The target, a GIY-YIG nuclease family protein from Alkalimarinus (possibly only one domain of it): MSESSSSSWWVYLILTESELIYTGIAKDTERRFQEHLATYEGRGTKGAKFFRGHKPLNIIYQEAAQNRSEATRRELMIKKLPRDKKWALANMAEPDSTDVITKAQ

The starting binder, a nanobody: QVQLQESGGGLVQAGGSLKLSCTASGLDPSIVKLGWFRQIARKKREFVASILIDYDLTNYLDSVKGRFIISRDDAKNTLYLQMNSLKPEDTAVYYCAAQRQRRVGGRLIFTNYWGQGTQVTVSS

Structure prediction before any mutation:
Amino acid sequence: MSESSSSSWWVYLILTESELIYTGIAKDTERRFQEHLATYEGRGTKGAKFFRGHKPLNIIYQEAAQNRSEATRRELMIKKLPRDKKWALANMAEPDSTDVITKAQ
Amino acid sequence: QVQLQESGGGLVQAGGSLKLSCTASGLDPSIVKLGWFRQIARKKREFVASILIDYDLTNYLDSVKGRFIISRDDAKNTLYLQMNSLKPEDTAVYYCAAQRQRRVGGRLIFTNYWGQGTQVTVSS
Repeated sequence: MSESSSSSWWVYLILTESELIYTGIAKDTERRFQEHLATYEGRGTKGAKFFRGHKPLNIIYQEAAQNRSEATRRELMIKKLPRDKKWALANMAEPDSTDVITKAQ
Repeated sequence: QVQLQESGGGLVQAGGSLKLSCTASGLDPSIVKLGWFRQIARKKREFVASILIDYDLTNYLDSVKGRFIISRDDAKNTLYLQMNSLKPEDTAVYYCAAQRQRRVGGRLIFTNYWGQGTQVTVSS
């Protein structure tokens, strides 16, 4: 087991200013986000063509995958979700001060 | 009314396994996600695993990937968490959760529902 490279593949969701959600994979999601932003701003061509017309705002979700093949499989599953369900995936429920107490009896 | 009841907690030695169950009632199509959270004393509840119902898409906390398996049985309205290779660090109260998603105008509103919790204690 080697710890010399902690790089893993990530599946991520980016929210755009036009309220679309882009699904992609990368080894470094922050660097990839900056490439997309640069593409939108006309400062580079490394980002996806989608971002030529859509301003990326922020990453709203990411999950680790052990390798590119797994990341690609996950990306395909997530990409097919309707937008509202991508939001459901991205909403990692935060416990709030009000809990719903349930009793099954 | 969404009602959730956990069972299956208990004491287990490190390296052992335990299977939690959560019986749910009052689920309707607006409930989009089921999951498990855990709470170690004096800390906020921590996400453990979830499943996006209509897509069977699962997610896991990184430290439990490969050890824990979330699943559900629709006929029994029951959510499961199979916990393998348990470690003392897994000691917590485990909560079943359901998440409702509604669209109101142009906004999505999420509401969480919780069970009472079941204690899992992993001894060294």

Both chains are numbered sequentially from their first residue, so the nanobody numbers follow no antibody scheme. All structures and outcomes here were computed; whether any change truly strengthened or weakened binding was never tested by measurement.

The site on the target combined helical residues from Glu70 to Met92, a strand around Tyr61 to Ala65, and a C-terminal stretch around Val100 to Lys103. It offered nonpolar surface at Leu81, Trp87, Ala88, Leu89 and Met92, with charged residues such as Arg74, Asp84 and Lys85 among them. In the starting model, the binder's CDR2 residues Leu52, Tyr55 and Leu57 covered Leu81 and its neighbours. Its CDR3 residues Leu108 and Phe110 lay against Trp87, while Gln99 and Gln101 hydrogen-bonded to Asn91 and the backbone of Asp84. Lys33, in CDR1, hydrogen-bonded to the backbone of Ala88 and Asn91.

Each trial below was built on the baseline, the best design so far, and compared with it.

## Trial 1: L52I

After L52I, the binder was predicted to show a large loss in affinity relative to the baseline, which stayed unchanged. Leu52 in CDR2 had packed against the target's Leu81. With isoleucine there, modelling found no placement it could trust. Both side chains are nonpolar and equal in size, so the likely problem was shape: isoleucine branches closer to the backbone.

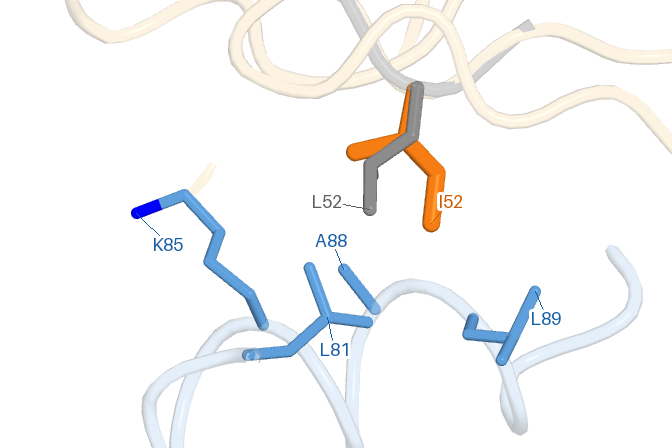
L52I laid onto the earlier design's pose, near Leu81, Lys85, Ala88 and Leu89, with the old side chain gray, the new one orange and the target's residues blue. Each close-up shows one of several predicted models, with close polar atoms joined by dashes; the text goes by what most predictions agree on, which may be fewer bonds.

## Trial 2: L57V

In the L57V variant, recognition of the target was predicted to be far poorer than in the baseline, and the mutation was dropped. The binder's Leu57, also in CDR2, had touched the target's Arg74, Met77 and Leu89. No dependable pose emerged for valine. Its shorter side chain probably filled less of the space between those three residues.

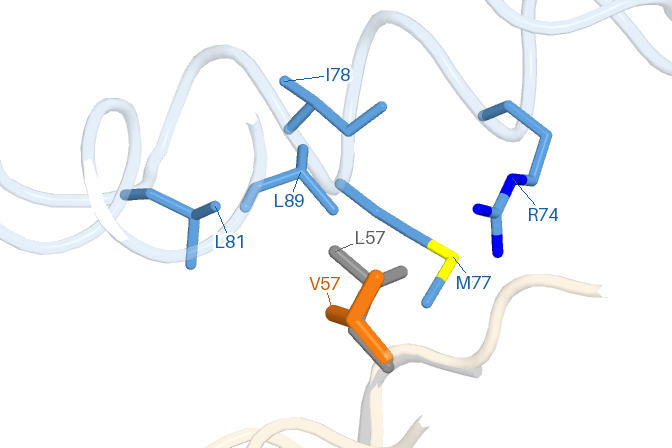
L57V laid onto the earlier design's pose, near Arg74, Met77, Ile78, Leu81 and Leu89.

## Trial 3: Y55S/N59L

For Y55S/N59L, the predicted affinity fell far below the baseline, which was kept. In CDR2, Tyr55 had lain across the target's Leu81, Pro82 and Lys85, and Asn59 had hydrogen-bonded to Tyr61. Neither replacement could be placed reliably. Serine lacks the aromatic ring and leucine cannot hydrogen-bond through its side chain, so either mutation may have contributed; the pair does not separate them.

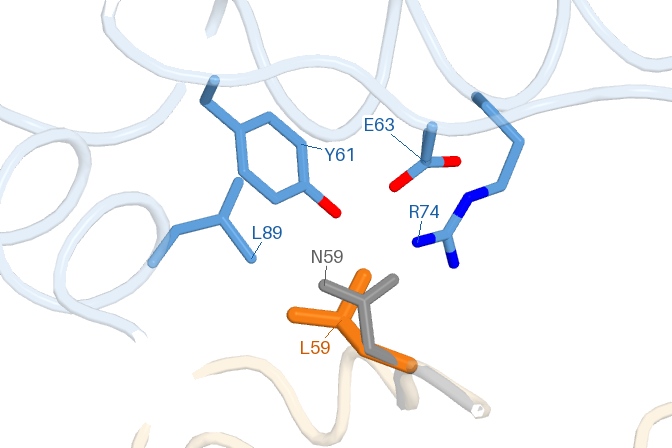
N59L laid onto the earlier design's pose, near Tyr61, Glu63, Arg74 and Leu89.

## Trial 4: L57V/L108I

The L57V/L108I variant's grip on the target was predicted to be much looser than before, and the baseline stood. Leu57 had its earlier contacts with Arg74, Met77 and Leu89; Leu108, in CDR3, had packed against Asp84 and Trp87. The model gave no credible position for either new side chain. L57V had fared as badly alone, so the cost of L108I, if any, remains hidden.

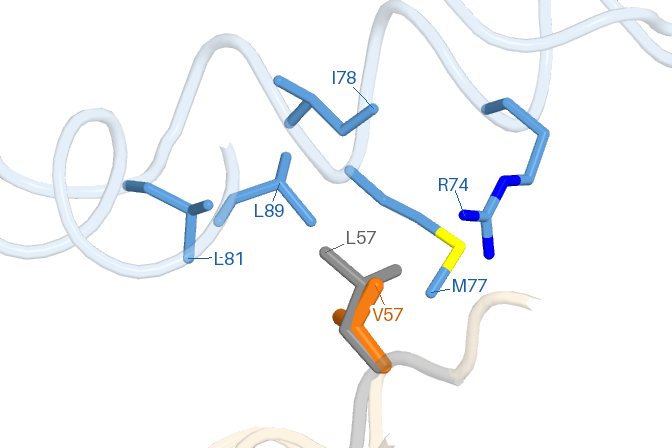
L57V laid onto the earlier design's pose, near Arg74, Met77, Ile78, Leu81 and Leu89.

## Trial 5: F110P

F110P yielded a binder predicted to grip the target far less firmly than the baseline, so Phe110 was retained. This CDR3 phenylalanine had covered the target's Trp87, Ala88 and Asn91; proline kept only Asn91. The whole pose shifted. Val32 and Gln101 picked up contacts with Ala88, and Gln101 also reached Trp87, but Lys65 lost its hydrogen bond to the backbone of Ala64 and Arg103 its salt bridge with Asp84. Losing the large aromatic side chain beside Trp87 probably mattered most.

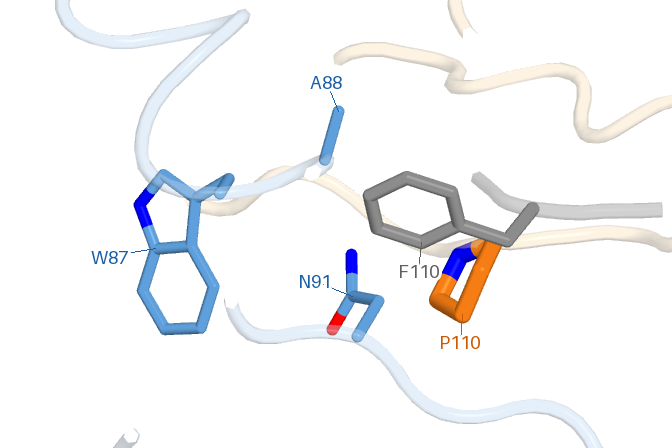
F110P near the target's Trp87, Ala88 and Asn91.

## Trial 6: L52F/Y55R

L52F/Y55R against this target was predicted to be strongly unfavorable, and neither mutation was carried forward. Leu52 had rested on Leu81, and Tyr55 on Leu81, Pro82 and Lys85. No reliable arrangement was found for the new pair. Phenylalanine is bulkier than leucine, and arginine gives up the tyrosine's ring while bringing positive charge towards Lys85. Either could have hurt.

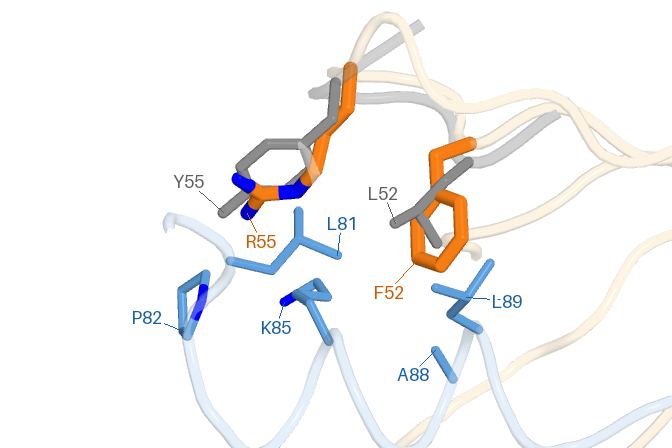
L52F and Y55R laid onto the earlier design's pose, near Leu81, Pro82, Lys85, Ala88 and Leu89.

## Trial 7: Y55I/Q101T

After Y55I/Q101T, the binder was predicted to show a large loss in affinity, leaving the baseline as it was. Tyr55 had covered Leu81, Pro82 and Lys85; Gln101, in CDR3, had packed against Asp84 and hydrogen-bonded to its backbone. Both contacts became uncertain in the model. Isoleucine is nonpolar but not aromatic, and threonine is shorter than glutamine, yet their separate effects cannot be told apart.

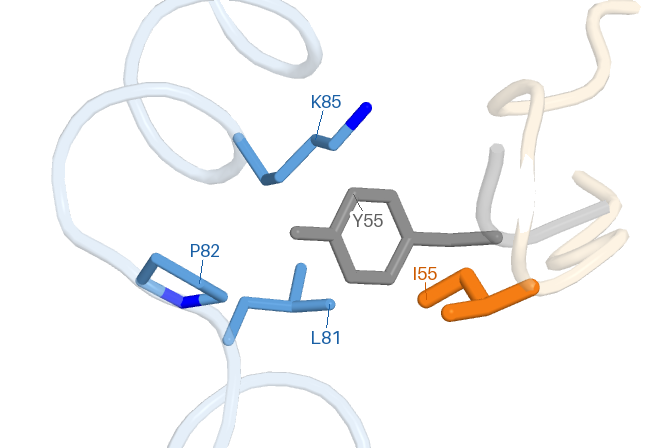
Y55I near the target's Leu81, Pro82 and Lys85.

## Trial 8: L52S/T58F

In the L52S/T58F variant, recognition of the target was predicted to be far poorer than in the baseline, which was kept. Leu52 had packed against Leu81, while Thr58, in CDR2, had hydrogen-bonded to Arg74 through its own backbone. The modelled interface could not be trusted at either position. Serine offers little nonpolar surface to Leu81, and phenylalanine is much larger than threonine; the blame cannot be divided.

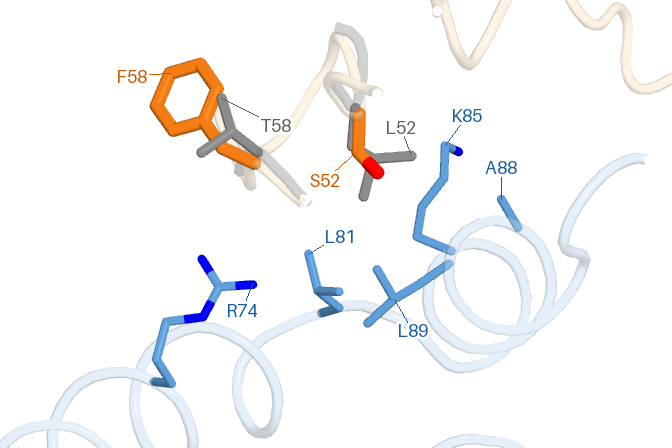
L52S and T58F laid onto the earlier design's pose, near Arg74, Leu81, Lys85, Ala88 and Leu89.

## Trial 9: L57F

For L57F, the predicted affinity dropped far below the baseline, and Leu57 stayed. It had touched Arg74, Met77 and Leu89, and phenylalanine could not be placed there with confidence. Valine, which is smaller, had also failed here. Together the two results suggest a space matched closely to leucine's size.

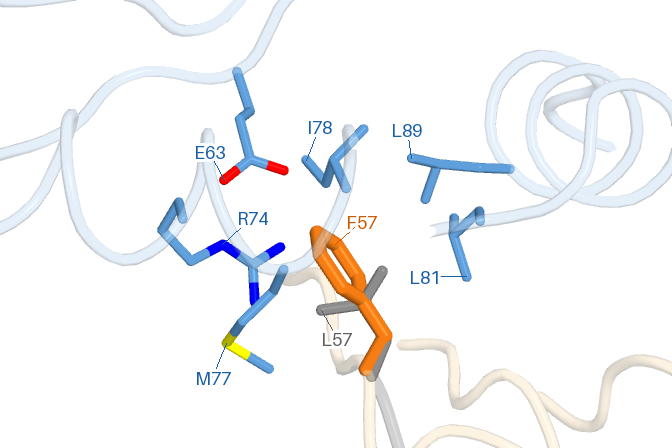
L57F laid onto the earlier design's pose, near Glu63, Arg74, Met77, Ile78, Leu81 and Leu89.

## Trial 10: T58V/R107E

The T58V/R107E variant's grip on the target was predicted to be tighter than before, and both mutations entered the baseline. Val58 kept the backbone hydrogen bond to Arg74, which did not depend on the side chain. In CDR3, Arg107 had made no lasting contact; Glu107 lightly met the target's Ile101 and Thr102. Its negative charge may suit a stretch that includes Lys103, though the pair leaves the source of the gain unresolved.

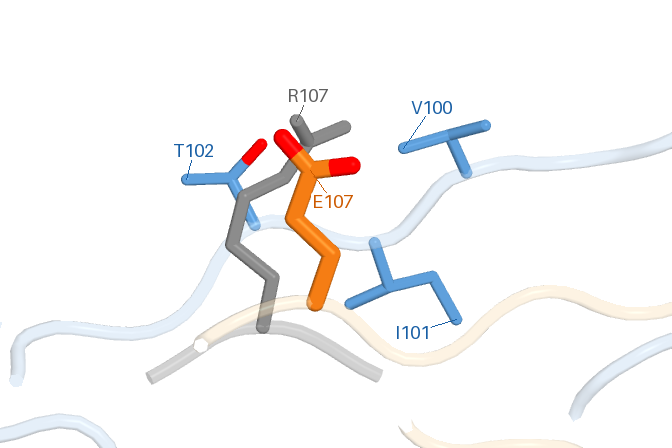
R107E near the target's Val100, Ile101 and Thr102.

## Trial 11: Q99L

Q99L yielded a binder predicted to grip the target more firmly than the baseline, and it was carried forward. Gln99, in CDR3, had hydrogen-bonded to Asn91; Leu99 packed against Ala88 and Asn91 instead. Lys33 gained a hydrogen bond to the backbone of Leu89, and Gln101 exchanged its bond to Asp84's backbone for one to its side chain. Arg103 lost its salt bridge with Asp84, and Trp114 its contact with Pro95. The gain probably reflects a nonpolar side chain meeting Ala88, enough to outweigh those losses.

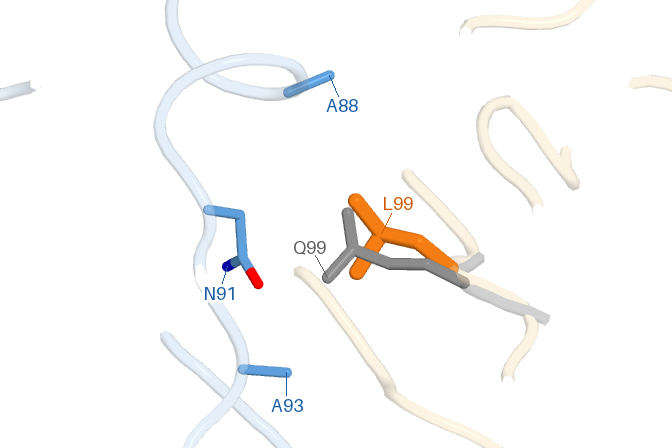
Q99L near the target's Ala88, Asn91 and Ala93.

## Trial 12: V32Y/L108R

V32Y/L108R against this target was predicted to be strongly unfavorable, and the baseline was unchanged. Val32, in CDR1, had packed against Lys85. Leu108 had touched Asp84, Trp87 and Ala104, with a backbone-to-backbone hydrogen bond to Thr102. Neither new residue settled into a believable position. Replacing nonpolar Leu108 with a charged side chain beside Trp87 is a plausible cause, but V32Y was not tested apart from it.

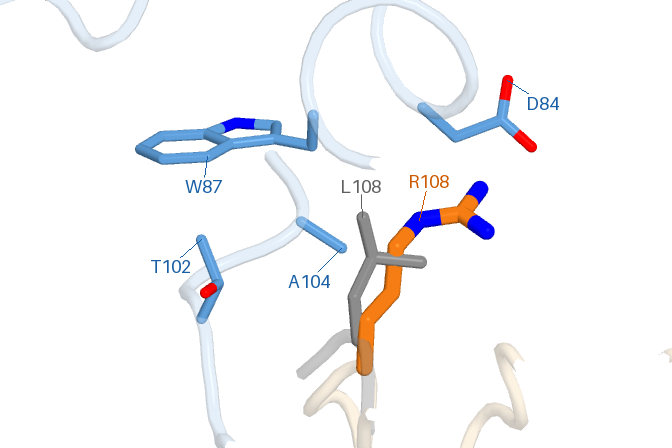
L108R laid onto the earlier design's pose, near Asp84, Trp87, Thr102 and Ala104.

## Trial 13: I109V

After I109V, the binder was predicted to show near parity in affinity with the baseline, and Ile109 was kept. This CDR3 residue had only grazed the target's Val100 and Ile101; valine packed against Ile101. Elsewhere, Asn59 lost a hydrogen bond to Glu63. Both side chains are nonpolar and similar in size, which probably explains the small effect.

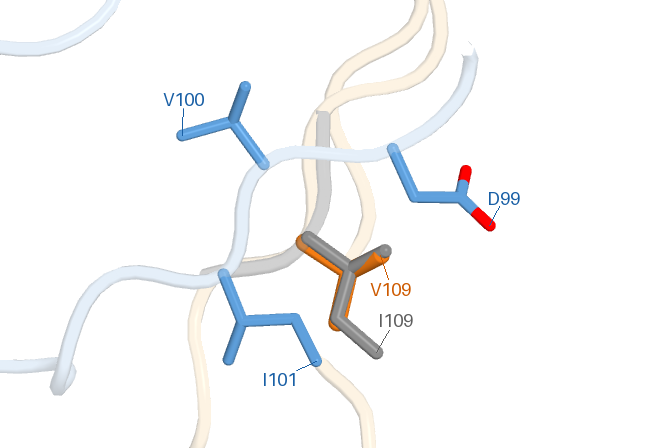
I109V near the target's Asp99, Val100 and Ile101.

## Trial 14: N59Q/E107D

In the N59Q/E107D variant, recognition of the target was predicted to be about equal to that of the baseline, so neither mutation was adopted. Asn59 had hydrogen-bonded to Tyr61, Glu63 and Arg74; Gln59 kept only the bond to Tyr61 but packed against Leu89. Asp107, like Glu107, made light contact with Thr102, Lys103 and Ala104. Both swaps preserved the character of the side chain, polar in one case and negative in the other, which may account for the parity.

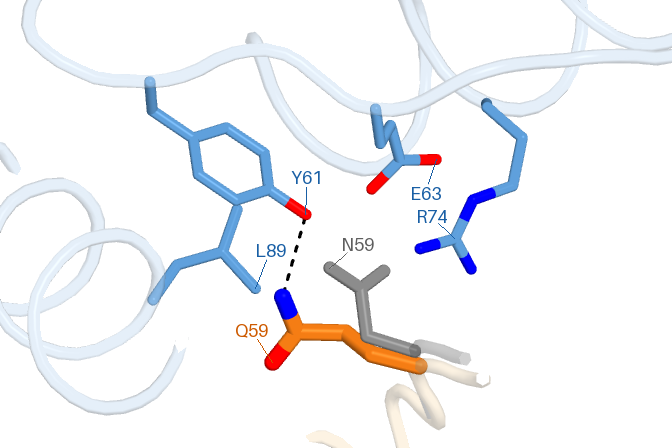
N59Q near the target's Tyr61, Glu63, Arg74 and Leu89.

## Trial 15: L52H/N112R

For L52H/N112R, the predicted affinity fell far below the baseline, which remained in place. Leu52 had packed against Leu81, and Asn112, in CDR3, against Ala93. The modelling supported no firm position for histidine or arginine. Histidine is more polar than the leucine it replaced beside Leu81, a likely handicap, but arginine's share is unknown.

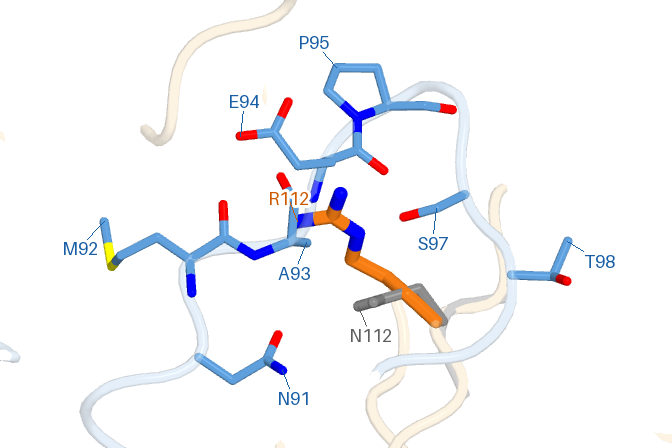
N112R laid onto the earlier design's pose, near Asn91, Met92, Ala93, Glu94, Pro95, Ser97 and Thr98.

## Trial 16: K33M/N112L

The K33M/N112L variant's grip on the target was predicted to be tighter than before, and both mutations joined the baseline. Lys33 had hydrogen-bonded to the backbone of Ala88, Leu89 and Asn91; Met33 instead packed against Ala88, Leu89 and Met92. Leu112 gave up the contact with Ala93 and only brushed Met92. Phe37 now met Pro95, Leu52 added Lys85, and Lys65 formed a salt bridge with Glu70. Methionine's nonpolar side chain probably suits this surface, though the gain belongs to the pair.

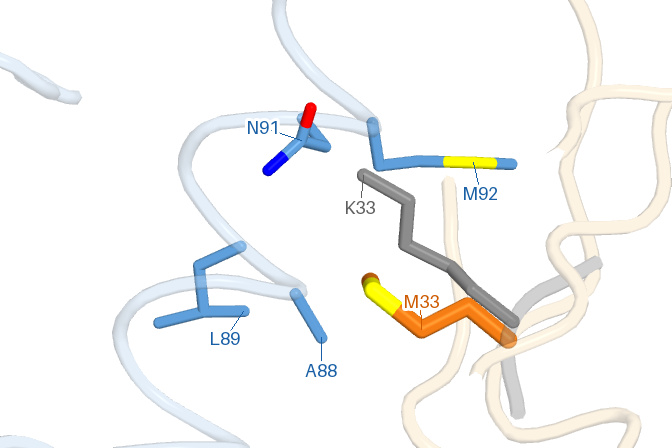
K33M near the target's Ala88, Leu89, Asn91 and Met92.

## The final design

The last baseline was the best design overall, carrying K33M, T58V, Q99L, R107E and N112L. It was predicted to bind far better than the starting nanobody, with a confidently modelled interface.

The final binder: QVQLQESGGGLVQAGGSLKLSCTASGLDPSIVMLGWFRQIARKKREFVASILIDYDLVNYLDSVKGRFIISRDDAKNTLYLQMNSLKPEDTAVYYCAALRQRRVGGELIFTLYWGQGTQVTVSS

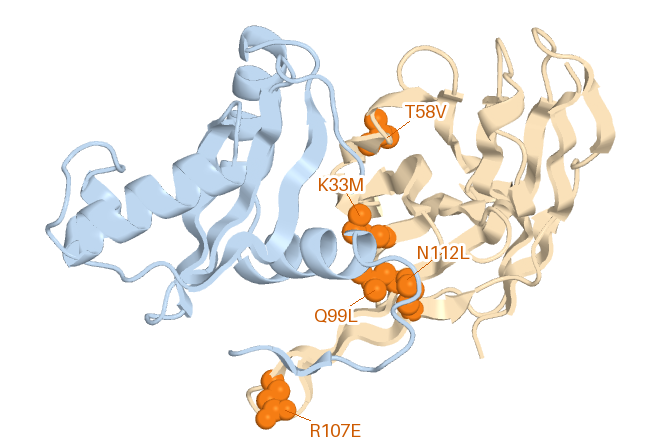
The whole final complex, with the target pale blue, the binder pale orange and the side chains that differ from the start shown as orange spheres.

## What this target wants from a binder

The predictions favor a nonpolar core with polar contacts around it. In CDR2, they favor leucine at 52 and 57, facing Leu81 and Met77: every replacement tried at either position came with a large predicted loss, and L52I, L57V and L57F did so alone. Tyrosine at 55 is best kept over Leu81, Pro82 and Lys85, although its replacements were tested only in pairs.

In CDR3, the predictions favor phenylalanine at 110 against Trp87 and Ala88, and leucine at 99 against Ala88, Asn91 and Met92. Leucine at 108 and glutamine at 101, both near Asp84, also look worth keeping, on the weaker evidence of paired mutations. Methionine at 33 appears to suit Ala88, Leu89 and Met92, but it arrived together with N112L.

The edges seem more tolerant. Position 109 accepted isoleucine or valine, position 59 appears to want a polar side chain that reaches Tyr61, and position 107 a negative one near Thr102. At 58, valine was accepted alongside R107E, while phenylalanine appeared only in a failed pair. The predictions advise against resizing or reshaping the CDR2 leucines, removing the aromatic ring at 110, and, more tentatively, placing arginine at 55, 108 or 112.